The surface this nanobody covers is a helical face of FliT, the flagellar chaperone for FliD, from an unclassified Shewanella. It mixes exposed hydrophobic side chains with amides, acids and a lysine.

Target sequence: MQNIIEQLADVNNNILLVLEKIDKLIPDDEESALLVSELQTFIDQRETCLQALVIDDEFTDADFLLKQQHLTQQIMTQASKVMAECQTRIQGNKNTNRQISAYKAIESNR

Starting nanobody: QVQLVESGGGLVQPGRSLRLSCAASGYTIKYNTIAWYRQAPGKQRELVASINSFGDTNYADSVKGRFTISRDNGKNTVYLQMNSLKPEDTAVYYCNVLAADYWGQGTQVTVSS

Predicted structure:
């Protein structure tokens, strides 16, 4: 439980840092595809941590979960904004359906 | 305190190999993409190779087939195996945690006759 809370804090910080970095990219930067993939990986890690807390009968901190729900909304809003700005920079040849699907999933999720 | 320490650089003749290491402390890197960059004097820093948390790799065209990036999450360390070194590979090599923008101090690689 405490390890999951620490992991969640780390991944939340990584998501905010990567969103800030994507937002500052120059068009056609080869790093943008790597950063978009990295963002999806962090979102998946965050969802795993949150699910583990939700099903834990010993975890009762409703205010913490409400804070995470608000942060989820912030993440989804900012991710949609930066993904829309980055979509034309994704290299078609090297970008797999996984990267494109992650981008579309972020826009459609929640 | 997060610290990334590169090692394994040196002076070598063309055609030889070097293995660079990037050891992290204060931060668990297994969930992150780690990248190697290099910067030669008077040039802009360039991406050389990256490895994500799943083990997927990418390489700059100039090093494909010669360099191999790998990771050992148990040692919190990333490696760059550099084979068939050329004088144009001469640079300071840096490792970087892509999302968090943590950087090492770099290790010098010099390829010269």

Numbering is sequential along each chain, so it won't follow the usual antibody schemes. Every structure and outcome here comes from a computer model of the interface, and none is a measurement.

At the start, the binder's CDR1 lies against the target's Q7, N14, E38 and Q45, and CDR2 meets T41. CDR3 covers V18, K21, L34, L35 and F42, while the binder's framework Y37 hydrogen bonds to the target's E31. Each variant makes one swap in the binder and is compared with the incumbent, the best design up to that point.

According to the prediction, the F54->N variant, changed in CDR2, binds the target better than the starting design. The phenylalanine rests against the target's T41, whereas the asparagine has no lasting contact with the target. The contacts don't explain the gain, though a large hydrophobic ring may be a poor match for this polar spot. N54 is carried forward.

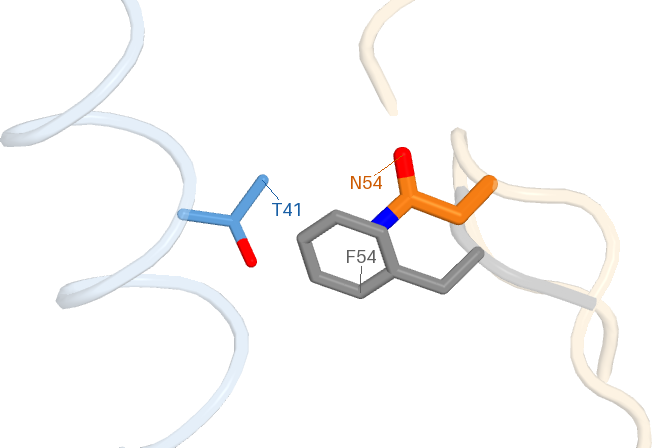
F54->N beside the target's T41, with the old side chain in gray, the new one in orange and target residues in blue. Here and below, any dashes link polar atoms that lie close in one sampled model; some don't hold up in repeat predictions, and the text doesn't count them.

Next is Y31->L in CDR1, and the predicted verdict is an improved binder. Tyrosine lies against the target's Q7 and Q45, with a backbone hydrogen bond to Q45. Leucine keeps both interactions with Q45 and lets go of Q7, while the binder's N32 eases away from the target's F42. A more compact side chain seems to sit more comfortably here. The incumbent now has L31 and N54.

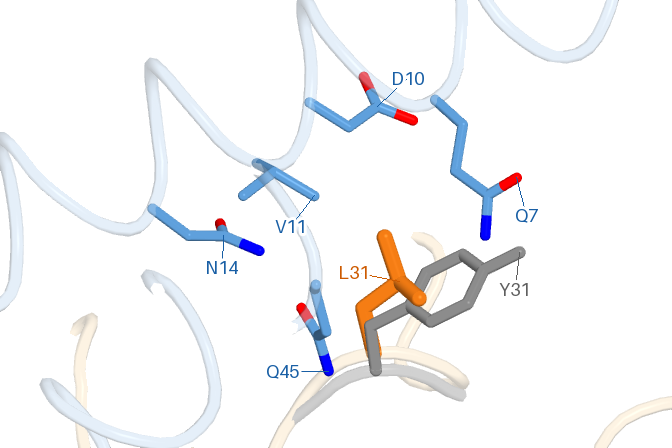
Y31->L with the target's Q7, D10, V11, N14 and Q45.

For N32->F, also in CDR1, the computed result is much weaker binding. The asparagine only grazes the target's N14, E38 and F42, and with phenylalanine the model finds no reliable placement for the binder. Light contact need not mean there is room for a ring.

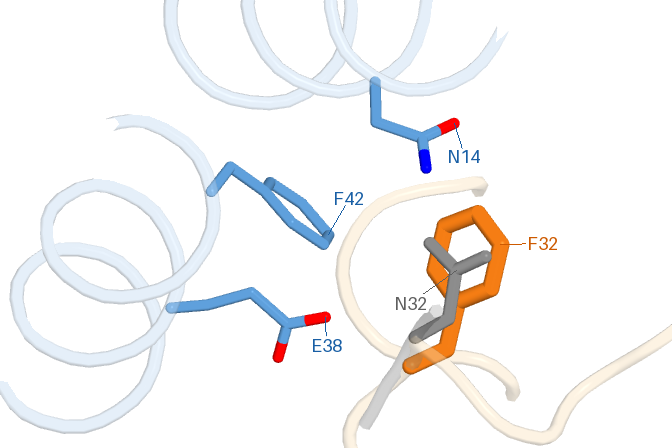
N32->F with the target's N14, E38 and F42.

Swap in S53->F in CDR2 and the nanobody is expected to end up a far weaker binder. Serine hydrogen bonds to the target's Q45, which phenylalanine's side chain cannot do, and the ring leans on T41 instead. The salt bridge from the binder's D101 to the target's K21 also disappears, suggesting a disturbance that reaches CDR3.

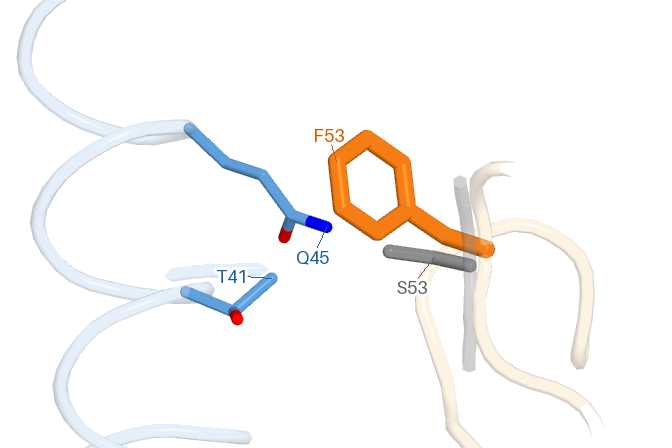
S53->F with the target's T41 and Q45.

Under N32->E, predicted binding is much worse. Glutamate gains a hydrogen bond to the target's N14, and the binder's S50 and A99 pick up contacts with L34 and N14, respectively. However, the binder's L31 no longer nestles against Q45, and A99 leaves V18. Charge repulsion from the target's nearby E38 may contribute, but the phenylalanine result suggests that extra size is also a problem.

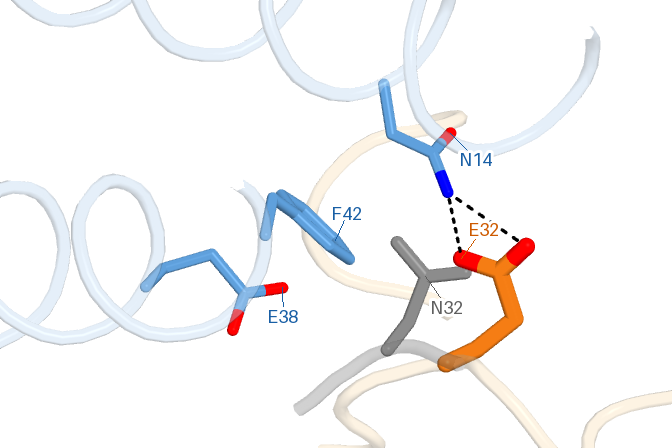
N32->E with the target's N14, E38 and F42.

The prediction has the L98->Y variant, changed in CDR3, binding far worse than the incumbent. Leucine sits against the target's L34 and L35 while its backbone hydrogen bonds to K21. With tyrosine, no dependable complex emerges. A long, rigid ring with a hydroxyl tip probably cannot reproduce the fit of one leucine against two others.

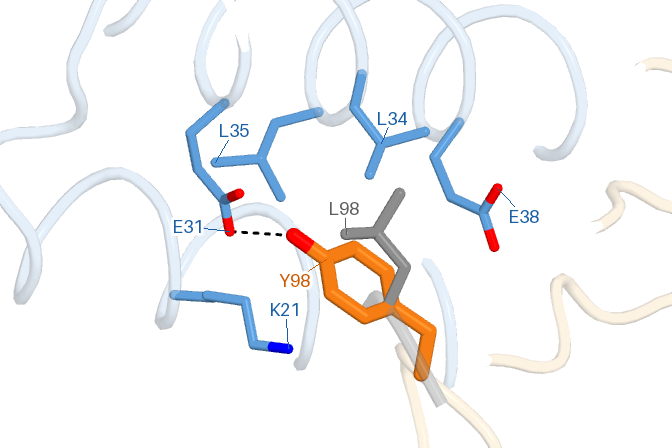
L98->Y with the target's K21, E31, L34, L35 and E38.

For T33->N in CDR1, the modelled verdict is a severely impaired binder. Threonine hydrogen bonds to the target's E38 through both its backbone and its hydroxyl. Asparagine can donate hydrogen bonds too, yet the model cannot settle on how this variant docks. The likely lesson is that the donor's exact reach and direction matter.

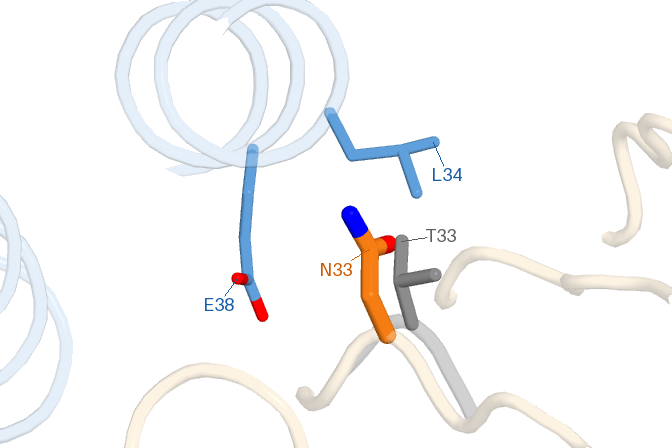
T33->N with the target's L34 and E38.

With S53->D, the computation gives weaker binding. Aspartate preserves serine's hydrogen bond to the target's Q45, but the bridge from the binder's D101 to K21 is lost, as it is with phenylalanine. Keeping the local bond may explain the milder penalty, while both results suggest that a small, neutral residue fits best.

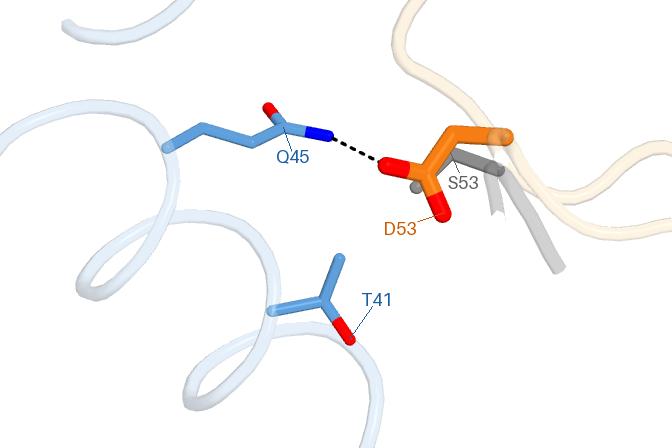
S53->D with the target's T41 and Q45.

Put in A99->M in CDR3 and you get a much weaker binder in the model. Alanine's methyl group tucks against the target's V18 and F42, whereas the methionine variant has no trustworthy bound arrangement. Hydrophobic chemistry suits those neighbours, so lack of space is the more plausible trouble.

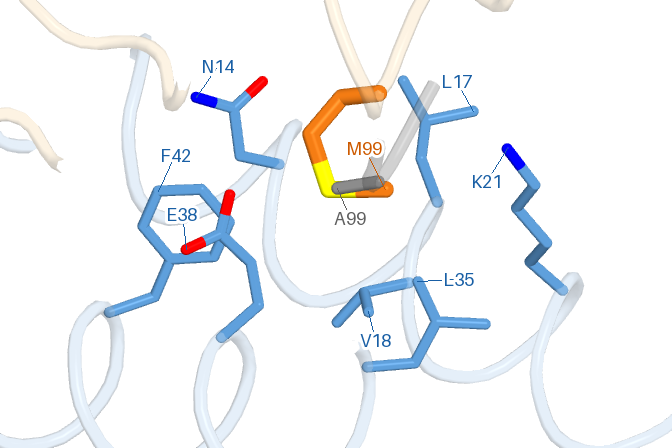
A99->M with the target's N14, L17, V18, K21, L35, E38 and F42.

Under L31->R, binding is predicted to be worse. Arginine keeps leucine's side-chain contact and backbone hydrogen bond with the target's Q45 and extends to Q7, while the binder's S53 loses its hydrogen bond to Q45. Both tyrosine and arginine reach Q7 and both trail leucine, so the extra length apparently doesn't pay.

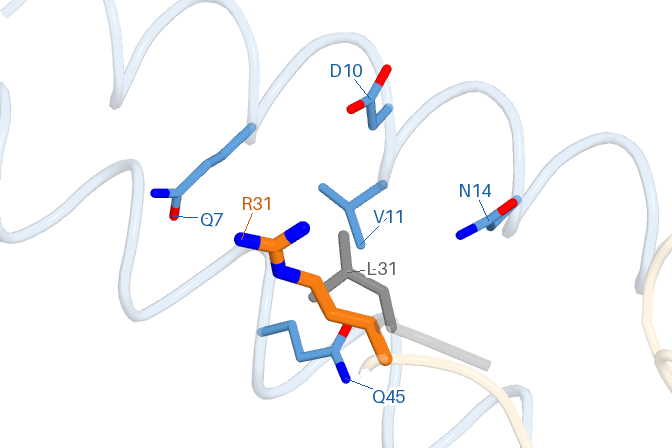
L31->R with the target's Q7, D10, V11, N14 and Q45.

By the model's account, the D101->Y variant, changed in CDR3, binds much worse than the incumbent. Aspartate lies against the target's K21 and forms a salt bridge with it. Tyrosine removes the charge and adds bulk, and the binder's position becomes uncertain. Along with the swaps at position 53, this points to the charge pair as an important anchor.

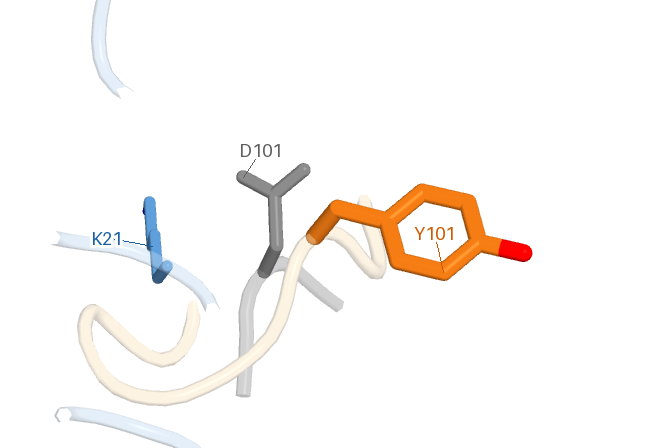
D101->Y beside the target's K21, with the variant laid onto the earlier design's pose.

For L98->S, the predicted verdict is a badly impaired binder. Serine is too short and polar to replace leucine against the target's L34 and L35, and no convincing docking results. Since tyrosine fares poorly too, this position seems to need both hydrophobic character and a particular shape.

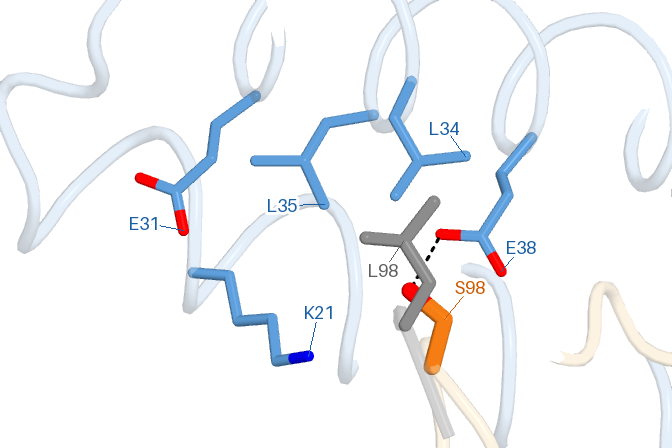
L98->S with the target's K21, E31, L34, L35 and E38.

The computed result for A100->L in CDR3 is essentially unaltered binding. Alanine just brushes the target's L17, while leucine settles against N14. The binder's Y27 also gains a hydrogen bond and close contact with the target's D10. There appears to be room for a larger residue, but these additions bring no clear benefit, and the incumbent keeps A100.

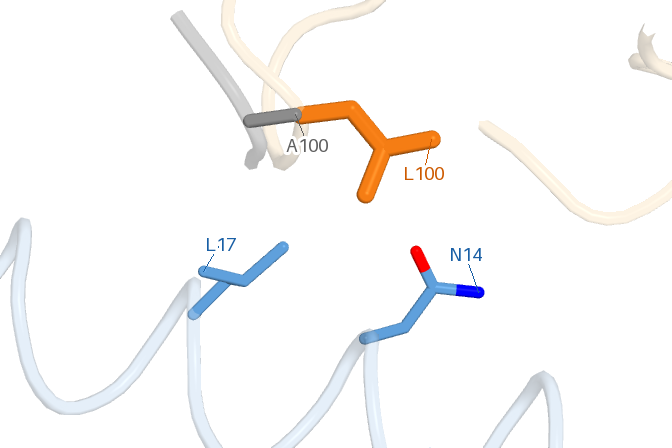
A100->L with the target's N14 and L17.

Swap in A100->R and the expected result is a stronger binder. Where alanine hardly reaches the target, arginine forms a salt bridge with D10, hydrogen bonds to N14, lies along L17 and makes a backbone hydrogen bond to K21. The binder's A99 loses contact with V18. Its Y27 again engages D10, but that also happens with leucine, so the gain more likely comes from arginine's own interactions. R100 joins L31 and N54 in the incumbent.

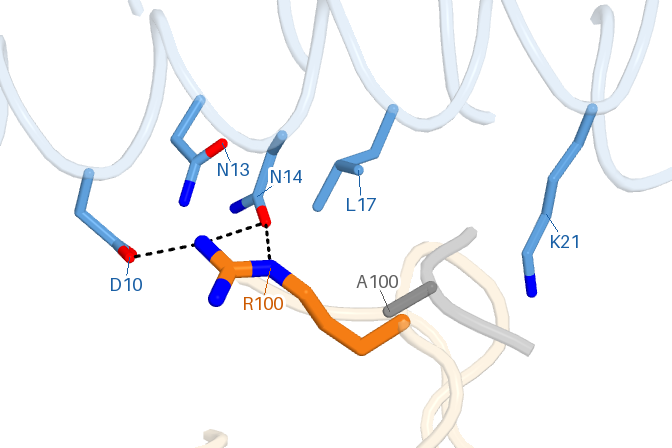
A100->R with the target's D10, N13, N14, L17 and K21.

Under R100->M, modelled binding is worse. Methionine only skims the target's N14, L17 and K21, giving up arginine's salt bridge and hydrogen bonds. A long side chain without a strongly polar end seems insufficient here, consistent with the leucine result.

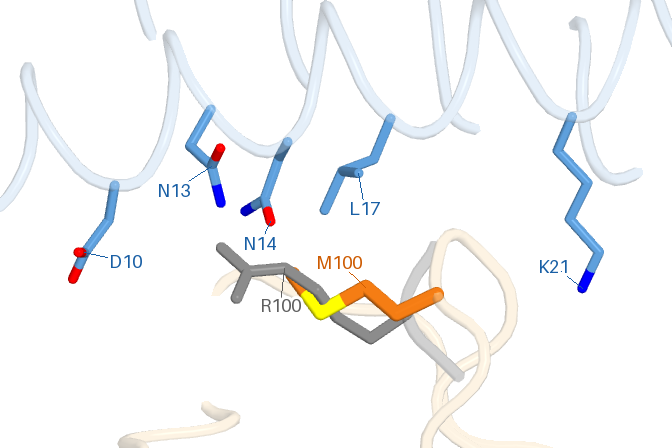
R100->M with the target's D10, N13, N14, L17 and K21.

According to the prediction, the R100->H variant binds about as well as the incumbent. Histidine lacks the salt bridge to the target's D10 but keeps the hydrogen bond to N14, the contact with L17 and the backbone bond to K21. Those shared interactions probably matter more than the salt bridge does. The incumbent retains R100.

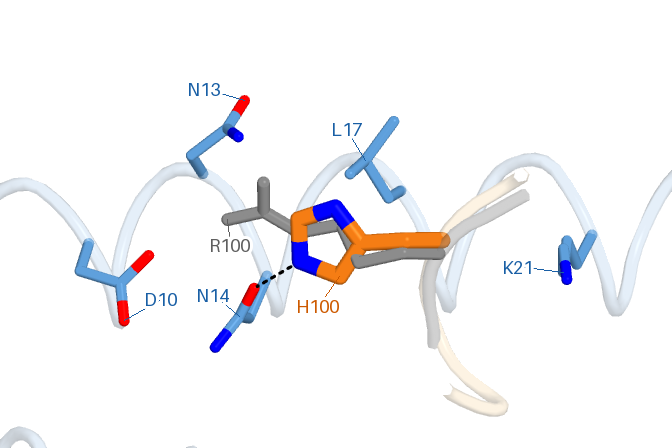
R100->H with the target's D10, N13, N14, L17 and K21.

The best design overall combines Y31->L, F54->N and A100->R. It is predicted to bind far better than the starting nanobody, and its interface is modelled with confidence.

Final sequence: QVQLVESGGGLVQPGRSLRLSCAASGYTIKLNTIAWYRQAPGKQRELVASINSNGDTNYADSVKGRFTISRDNGKNTVYLQMNSLKPEDTAVYYCNVLARDYWGQGTQVTVSS

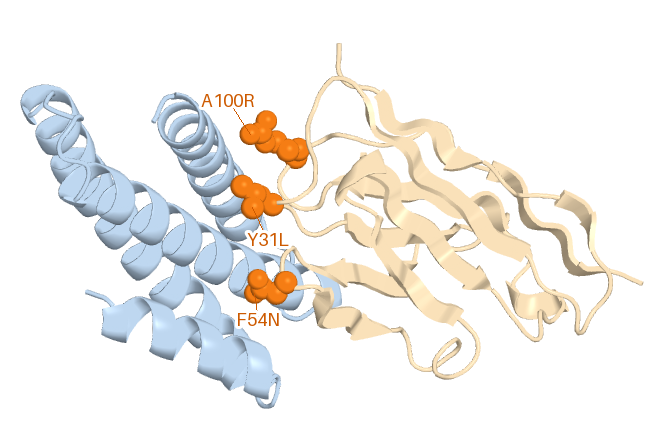
The whole final complex, with the target in pale blue, the binder in pale orange and the side chains that differ from the start as orange spheres.

For this target, the predictions favor a closely fitted CDR3. That means leucine at binder position 98 against the target's L34 and L35, a small alanine at 99 against F42, and aspartate at 101 paired with K21. Position 100 has room to grow and does best with arginine or histidine, which can hydrogen bond to the target's N14 while lying against L17.

In the other loops, they favor the binder's T33 as a donor to the target's E38, a compact L31 and a small, neutral S53 at Q45, and asparagine at positions 32 and 54. The final model also has the binder's Y27 bonding to D10 and N14, its R45 pairing with E31, its L47 and S50 against L34, and its N58 bonding to R98, though no swap tests those positions.

The predictions argue against extra bulk at binder positions 31, 32, 53 and 99, acids at 32 or 53, aromatic rings at 54 or 98, and giving up L98, T33 or D101. Added contacts alone are a poor guide, since several variants gain one without any improvement in predicted binding.